The target is a DUF2249 domain-containing protein from Bacteroidota.

Target sequence: MPTEKQEEIILNIPKVEPQQKHALIFKVFETQQPGASFIIHNNHDPKPVFYQLQALHGDTFSWDYLQQGPQWWDIRVSKNLESSK

Starting antibody Fv, with VH and VL each numbered sequentially: VH: EVQLVQSGAEVKKPGASVKVSCKASGYSISGSNLHWVRQAPGQGLEWIGGIDVGNDETKYRQKFQGRVTMTADTSTSTVYMELSSLRSEDTAVYYCARLQKVLSLGYITYTIHVWGQGTLVTVSS VL: DVQVTQSPSSLSASVGDRVTITCRSSQSLDDSDGDSGLSWYLHKPGKAPQLLIYEIDSQASGVPDRFSGSGSGTDFTLTISSLQPEDFATYYCMQSRGLRLTFGQGTKVEIK

Predicted structure:
Amino acid sequence: MPTEKQEEIILNIPKVEPQQKHALIFKVFETQQPGASFIIHNNHDPKPVFYQLQALHGDTFSWDYLQQGPQWWDIRVSKNLESSK
Amino acid sequence: EVQLVQSGAEVKKPGASVKVSCKASGYSISGSNLHWVRQAPGQGLEWIGGIDVGNDETKYRQKFQGRVTMTADTSTSTVYMELSSLRSEDTAVYYCARLQKVLSLGYITYTIHVWGQGTLVTVSS
Amino acid sequence: DVQVTQSPSSLSASVGDRVTITCRSSQSLDDSDGDSGLSWYLHKPGKAPQLLIYEIDSQASGVPDRFSGSGSGTDFTLTISSLQPEDFATYYCMQSRGLRLTFGQGTKVEIK
Repeated sequence: MPTEKQEEIILNIPKVEPQQKHALIFKVFETQQPGASFIIHNNHDPKPVFYQLQALHGDTFSWDYLQQGPQWWDIRVSKNLESSK
Repeated sequence: EVQLVQSGAEVKKPGASVKVSCKASGYSISGSNLHWVRQAPGQGLEWIGGIDVGNDETKYRQKFQGRVTMTADTSTSTVYMELSSLRSEDTAVYYCARLQKVLSLGYITYTIHVWGQGTLVTVSS
Repeated sequence: DVQVTQSPSSLSASVGDRVTITCRSSQSLDDSDGDSGLSWYLHKPGKAPQLLIYEIDSQASGVPDRFSGSGSGTDFTLTISSLQPEDFATYYCMQSRGLRLTFGQGTKVEIK
């Protein structure tokens, strides 16, 4: 079997049904391999998701804005392998 | 930072073959779809084909079927495109491209987010 | 394979003009088939193509807000709301159904 490094995907949140947006983001994060990342594409700042992830998972991930409005937000969410030294 | 770095320019005679490499840095190509697109002088973008690195499945545009081979070497994070029986009309800039998977509710689409810098292949007598 | 055809093949416009480029596919690209991947690219001589719009109307990161996409079924549009001097380029639509990519023939936009 090939190495199972997870490919970075884009979650196109405005095209996800409203009641499923939050669940999709958390499912992707929780199933993500260490060292992998995904991108949140949204029409408003999904900053509440950052706080919720931090509350549940601590400092186990990074949150990098690739675009900060005014019309579109793109954030790379990266799951750490281990703490940086 | 994700980059695709291609091998250098080539000058070939008609009837020869060319093999262009495309090395990924900043990520593993395992599970990726890497495709090749060319542009001949004065022409538009033309898809040649692609390889699904996860299962080595290839898809080629019909006009290149029988003349093109795409392979991947996951140990070096490199994909290759070999085009044989070169003709003058094969003179073009050849780009490798990584397809980006986009997930919406219930389906996946693909777009090209990362391109290599291009490789000029010149076929002349 | 699905074919895509662009219109016009070229156009000239002034800075500040609204520019519209259309793309028509030979088959519907609606999500009922699970593969509706219509995207738009900008290409300048000597540079790699640049993604502008993906999934019909989603703007790629870092792309100016003046670029927008719309459409459904077989008819798609790229709009530049206020043309800038740096927008002189050739624009391509692309579809990706079945991981078999097809580009339109391109639309060359010239600034007067």

All structures and shifts in binding described here come from computation, not from measurement.

## Round 1: VH N33H

With VH N33H, the binder is predicted to hold the target about as strongly as the starting design does. Neither asparagine nor histidine makes a lasting target contact from this CDR-H1 position, which probably explains the indifference. The starting design remains the incumbent.

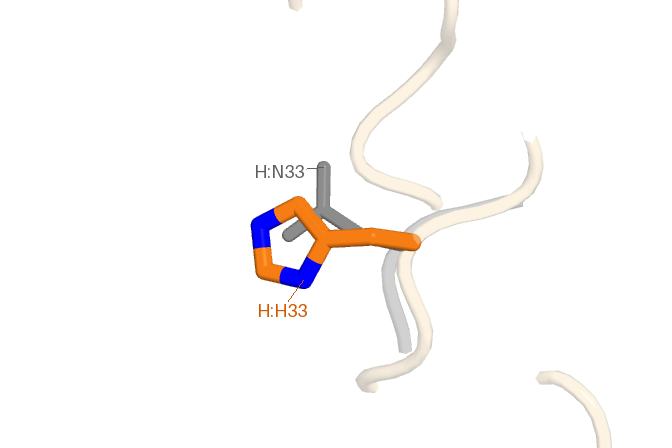
VH N33H, with the old side chain gray and the new one orange; target residues, blue in close-ups, are too distant to appear here. Dashes in these pictures mark polar contacts in a single prediction; the description keeps to bonds found in a majority of the models.

## Round 2: VH L105G

Consider VH L105G: predicted affinity rises relative to the incumbent. The CDR-H3 leucine lies against target V16 and E17, whereas glycine only grazes V16. Lost packing does not itself explain a gain. Glycine may let the loop settle into an easier conformation, or it may help to remove a greasy side chain from beside a charged glutamate. The change is carried forward.

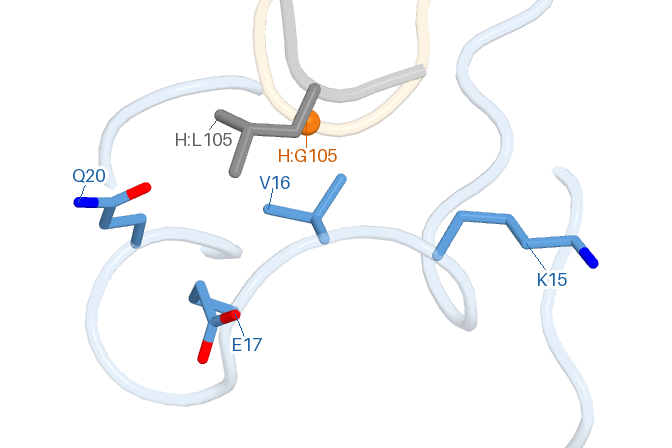
VH L105G beside target K15, V16, E17 and Q20.

## Round 3: VH L103I/VL Y54F

VH L103I/VL Y54F is a predicted improvement on the incumbent. In CDR-H3, isoleucine keeps the backbone hydrogen bonds to target I10 and N12, while its packing moves from target L11 and L24 to I9 and L11. A beta-branched residue generally suits this kind of pairing with a strand. In the VL framework, phenylalanine gives up the tyrosine's hydrogen bond to target H41, stays against that ring, and trades target I10 for N12.

The binder also shifts on the target. VH R98 gains a salt bridge to target E8 while approaching the like charge of target R76, and VH Q100 gains a hydrogen bond to the same glutamate. Some outlying contacts go, including the bond from the VL G62 backbone to target Q67. Neither change can be credited separately, and both are kept.

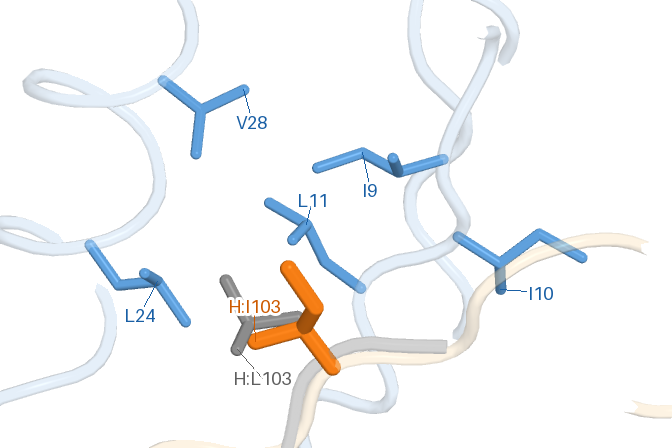
VH L103I among target I9, I10, L11, L24 and V28.

## Round 4: VH N33H

For predicted binding, VH N33H is inconsequential on this incumbent too. Histidine now brushes target E7, where asparagine has no stable contact, but so light a touch apparently adds little. The change is not retained.

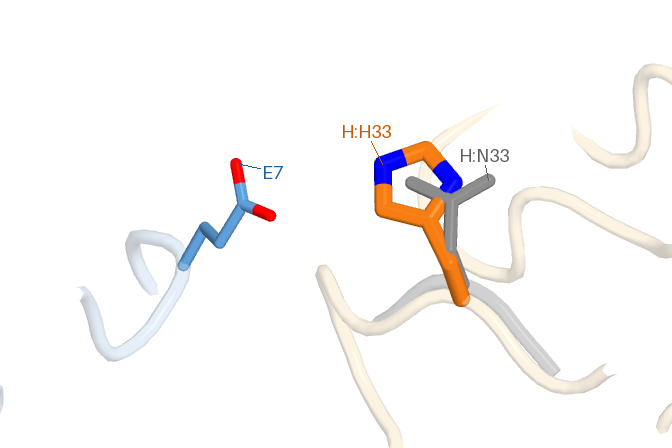
VH N33H near target E7.

## Round 5: VH G31Q/VL Q59I

The VH G31Q/VL Q59I variant shows poorer predicted binding. In CDR-H1, glutamine rests against target Q6 and E7, where glycine only skims K5 and E7. In CDR-L2, isoleucine still lies against target W72, but the hydrogen bond to that tryptophan and the backbone hydrogen bond to target H41 both disappear. These polar losses plausibly outweigh the added packing, though the two changes are not separated. The incumbent stands.

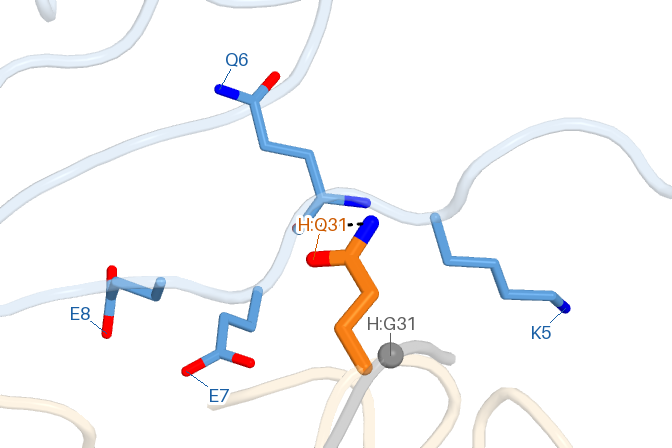
VH G31Q alongside target K5, Q6, E7 and E8.

## Round 6: VH R98Q/VL D57F

Within the binder, VH R98Q/VL D57F sharply decreases predicted affinity. Each change removes a salt bridge: VH R98 to target E8, and VL D57 to target K15. The glutamine finds no lasting partner, and the phenylalanine makes only glancing contact with target K15 and W72. The binder also repositions, with VH H113 leaving target I10 and VL F54 leaving target N12. Losing charge pairing in both chains is a likely cause, and neither change is kept.

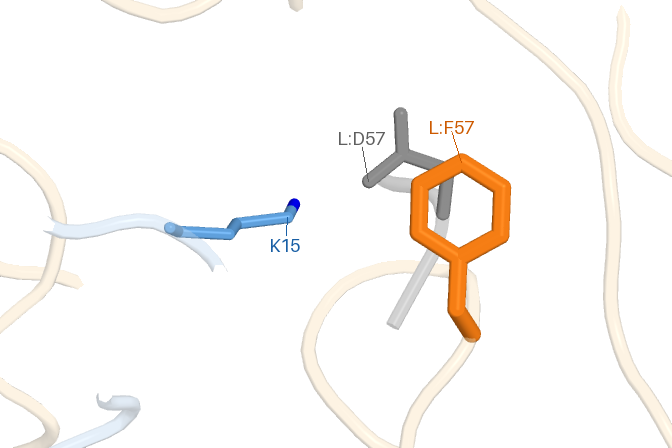
VL D57F next to target K15.

## Round 7: VH N33H/VH H113T

If the binder takes VH N33H/VH H113T, it is expected to bind more strongly. VH H33 again just reaches target E7. In CDR-H3, the smaller threonine scarcely meets target I10, against which the histidine was packed. VH Q100 also loses a hydrogen bond to target E8, and VH S104 eases away from target K15, so the contacts do not explain the gain.

Because VH N33H alone is neutral on the same incumbent in round 4, VH H113T probably matters, either by itself or in combination. The pair enters the incumbent.

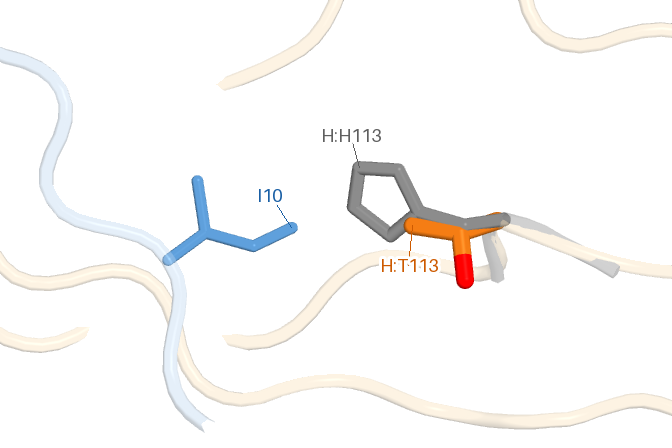
VH H113T beside target I10.

## Round 8: VH S30Y

Take VH S30Y: computed affinity is neither clearly raised nor lowered. Serine and tyrosine both lie against K5 in a target loop, and the larger ring finds no further partner from this CDR-H1 position. The incumbent keeps its serine.

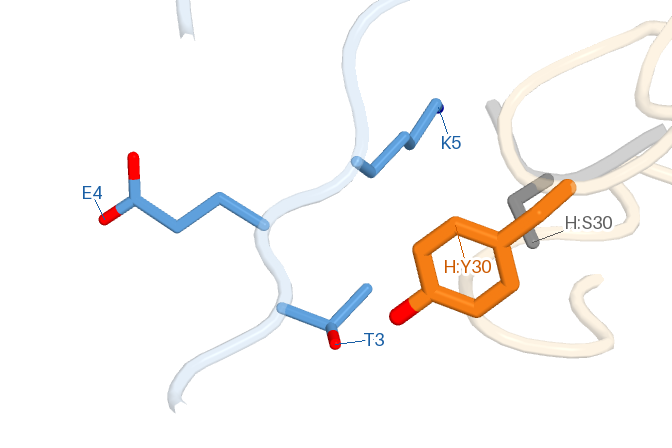
VH S30Y with target T3, E4 and K5.

## Round 9: VH L34F/VH G105P

VH L34F/VH G105P is a large predicted regression from the incumbent. VH position 34 has no persistent target contact with either residue. Proline presses against target K15 and V16, where glycine only brushes V16 and L24. Nearby, VH S104 gains packing against target K15 as VL E55 loses it.

The added contacts give little hint of the decline. Proline may restrict the CDR-H3 backbone unfavorably, or phenylalanine may crowd the VH interior; this pair cannot distinguish the two. Both are dropped.

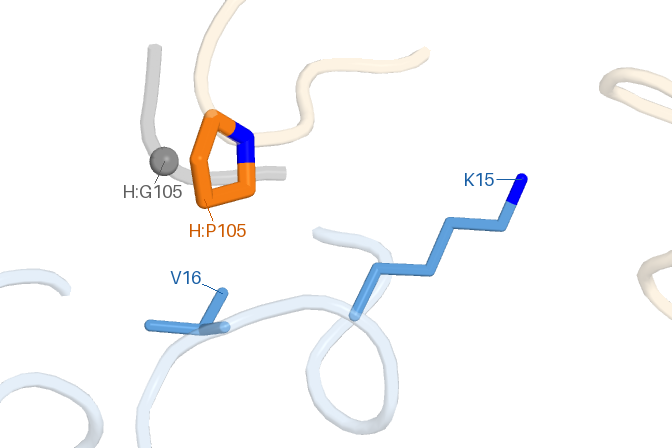
VH G105P against target K15 and V16.

## Round 10: VH I103V

For modelled binding, VH I103V makes little difference. Valine preserves the backbone hydrogen bonds with target I10 and N12 and the packing against L11, but lacks isoleucine's reach to target I9 and L24. This suggests that strand pairing and a compact hydrophobic side chain are enough here. The incumbent retains isoleucine.

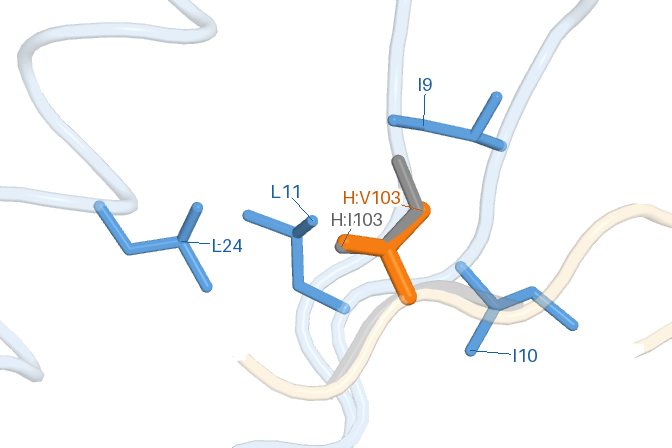
VH I103V among target I9, I10, L11 and L24.

## Round 11: VH K101M/VL F54Y

The VH K101M/VL F54Y variant shows much poorer predicted binding. Methionine keeps the lysine's packing against target E7 and I9 and its backbone pairing with I10, but cannot form the salt bridge to E7. The restored tyrosine hydrogen bonds to target H41, while VL Q59 loses its backbone bond to that residue and VL S61 loses its bond to target D74. The missing charge and the disturbed CDR-L2 contacts could both contribute. Neither change is adopted.

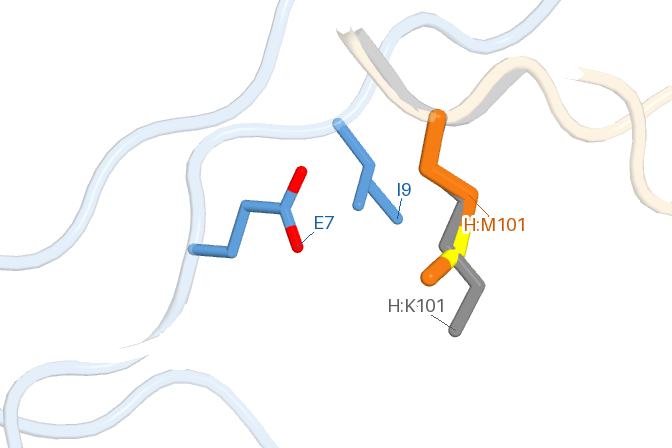
VH K101M facing target E7 and I9.

## Round 12: VH R98K

In CDR-H3, VH R98K greatly decreases computed affinity despite conserving the charge. Lysine fails to keep the salt bridge to target E8 and only grazes E7. VH K101 also loses its own salt bridge and packing with target E7, and VL F54 comes off target N12. Arginine's length and broad guanidinium group may be what allow both CDR-H3 charges to find their glutamates. The incumbent is unchanged.

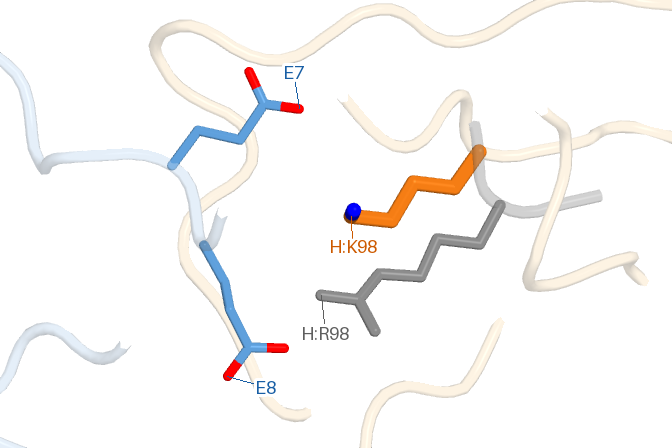
VH R98K near target E7 and E8.

## Round 13: VH S104Y/VL Q59M

Given VH S104Y/VL Q59M, the binder is predicted to bind less strongly. The CDR-H3 tyrosine settles against target N12 and K15, which serine hardly reaches. Methionine keeps the backbone bond to target H41 and the packing against W72, but loses the hydrogen bond to W72.

That loss recurs from round 5, which points toward a role for the glutamine amide, although a second change is present each time. The pair is set aside.

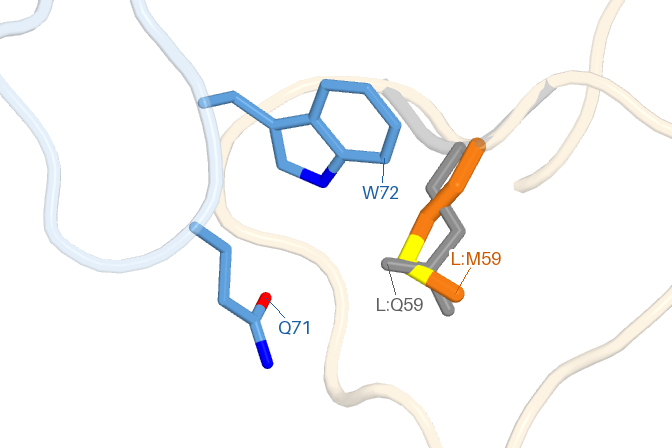
VL Q59M beside target Q71 and W72.

## Round 14: VL F54Y/VL S96V

Consider VL F54Y/VL S96V: predicted affinity falls below the incumbent's. Neither serine nor valine in CDR-L3 holds a target contact. Tyrosine hydrogen bonds to target H41 and packs against I10 in place of N12, while VL Q59 loses its hydrogen bonds to target H41 and W72.

As in round 11, the hydroxyl seems to compete with VL Q59 for the target histidine. An indirect effect of the valine remains possible, and neither change goes forward.

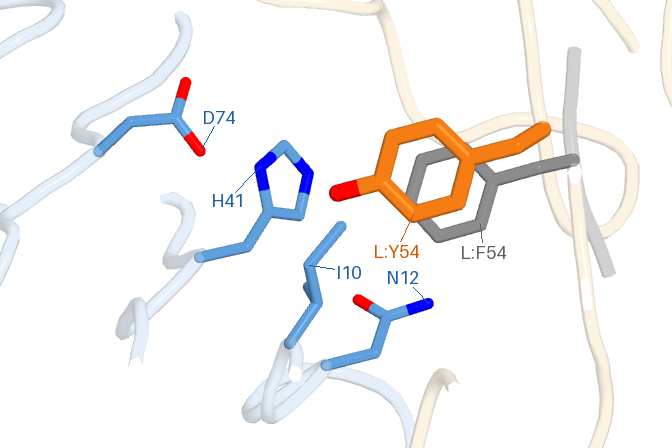
VL F54Y with target I10, N12, H41 and D74.

## Round 15: VL F54G

For binding to the target, VL F54G is predicted to be harmful. Glycine leaves nothing to lie against target N12 and H41, and VL S61 also loses its packing against target Q67. This single change suggests that the framework ring provides useful cover for the target's strands. Phenylalanine stays.

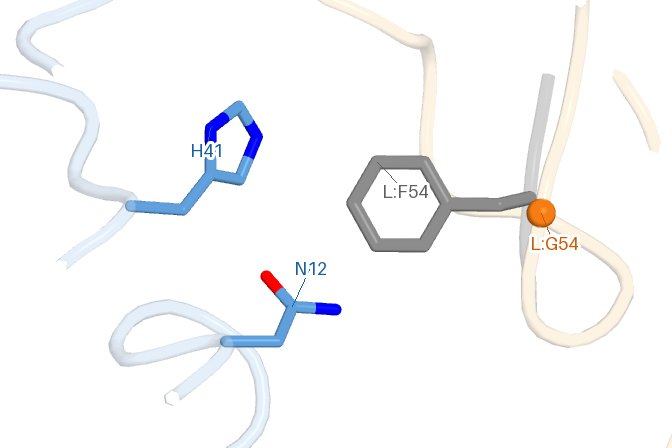
VL F54G opposite target N12 and H41.

## Round 16: VH R98Q

The VH R98Q variant shows weaker modelled binding and is not kept. Glutamine makes no stable target contact, so the salt bridge to target E8 appears worth more than any relief from the nearby positive charge of target R76.

The decline is smaller than with lysine in round 12, perhaps because VH K101 keeps its salt bridge and VH Q100 gains a hydrogen bond to target E8. It is also smaller than in round 6, hinting that VL D57F carries its own cost, although the incumbents differ.

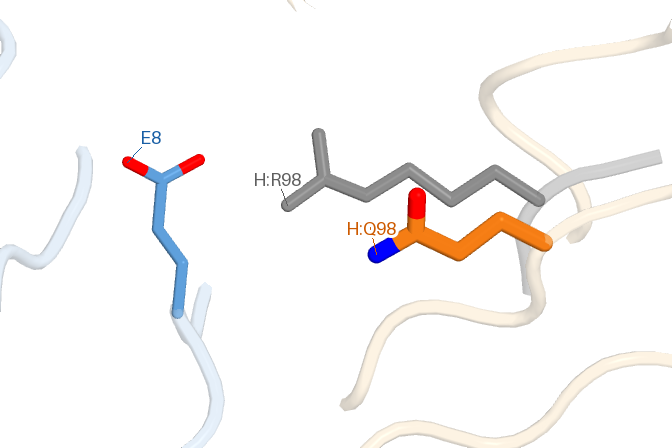
VH R98Q next to target E8.

## Round 17: VH G31H

Within CDR-H1, VH G31H does not appreciably alter predicted affinity. Histidine lies along target K5, Q6 and E7, a loop that glycine only skims, and VH H33 gains a hydrogen bond to target E7. As in round 8, extra bulk against this loop brings no evident benefit. The incumbent holds.

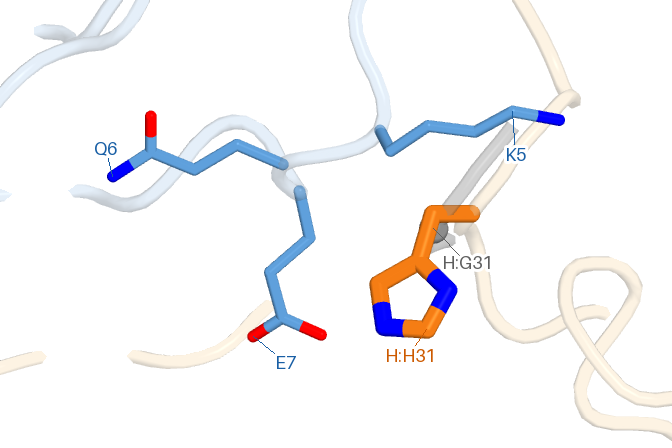
VH G31H alongside target K5, Q6 and E7.

## The best design and what the target favors

The best design is the incumbent from round 7, which carries VH N33H/L103I/L105G/H113T and VL Y54F. Its predicted binding is far better than that of the starting design, and its interface is modelled with confidence.

Final sequence: VH: EVQLVQSGAEVKKPGASVKVSCKASGYSISGSHLHWVRQAPGQGLEWIGGIDVGNDETKYRQKFQGRVTMTADTSTSTVYMELSSLRSEDTAVYYCARLQKVISGGYITYTITVWGQGTLVTVSS VL: DVQVTQSPSSLSASVGDRVTITCRSSQSLDDSDGDSGLSWYLHKPGKAPQLLIFEIDSQASGVPDRFSGSGSGTDFTLTISSLQPEDFATYYCMQSRGLRLTFGQGTKVEIK

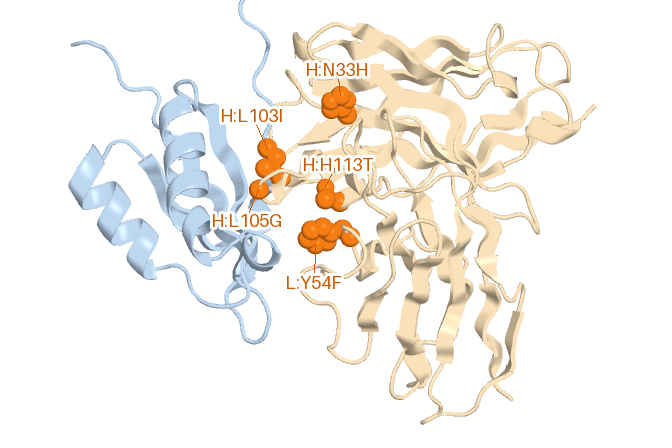
The whole final complex, with the target pale blue, the binder pale orange and the side chains that differ from the start as orange spheres.

The predictions favor a CDR-H3 that pairs with the target strand from I9 to N12. VH K101 and VH I103 supply backbone hydrogen bonds, while VH Q100 and VH V102 cover target I10. VH position 103 suits a branched hydrophobic residue, with isoleucine and valine about equal. The adjoining target glutamates favor arginine at VH 98 for E8 and, on less direct evidence, lysine at VH 101 for E7. Small residues are preferred further along the loop: glycine at VH 105 and probably threonine at VH 113.

On VL, the models favor phenylalanine at position 54 against target N12 and H41. They also appear to favor aspartate at VL 57 for target K15 and glutamine at VL 59 for target H41 and W72, though both readings rest on paired changes. VL E55 and VL S58 hydrogen bond to target N12, VL S61 to target D74 and VL D65 to target Q71; no substitutions test these positions.

The predictions argue most directly against replacing VH R98 with lysine or glutamine and against removing the ring at VL 54. Tyrosine at VL 54, hydrophobic replacements for the charged and polar contacts, and the VH L34F/G105P pair also accompany weaker predicted binding. VH positions 30, 31 and 33 tolerate larger side chains, but none of those tried singly improves on the incumbent.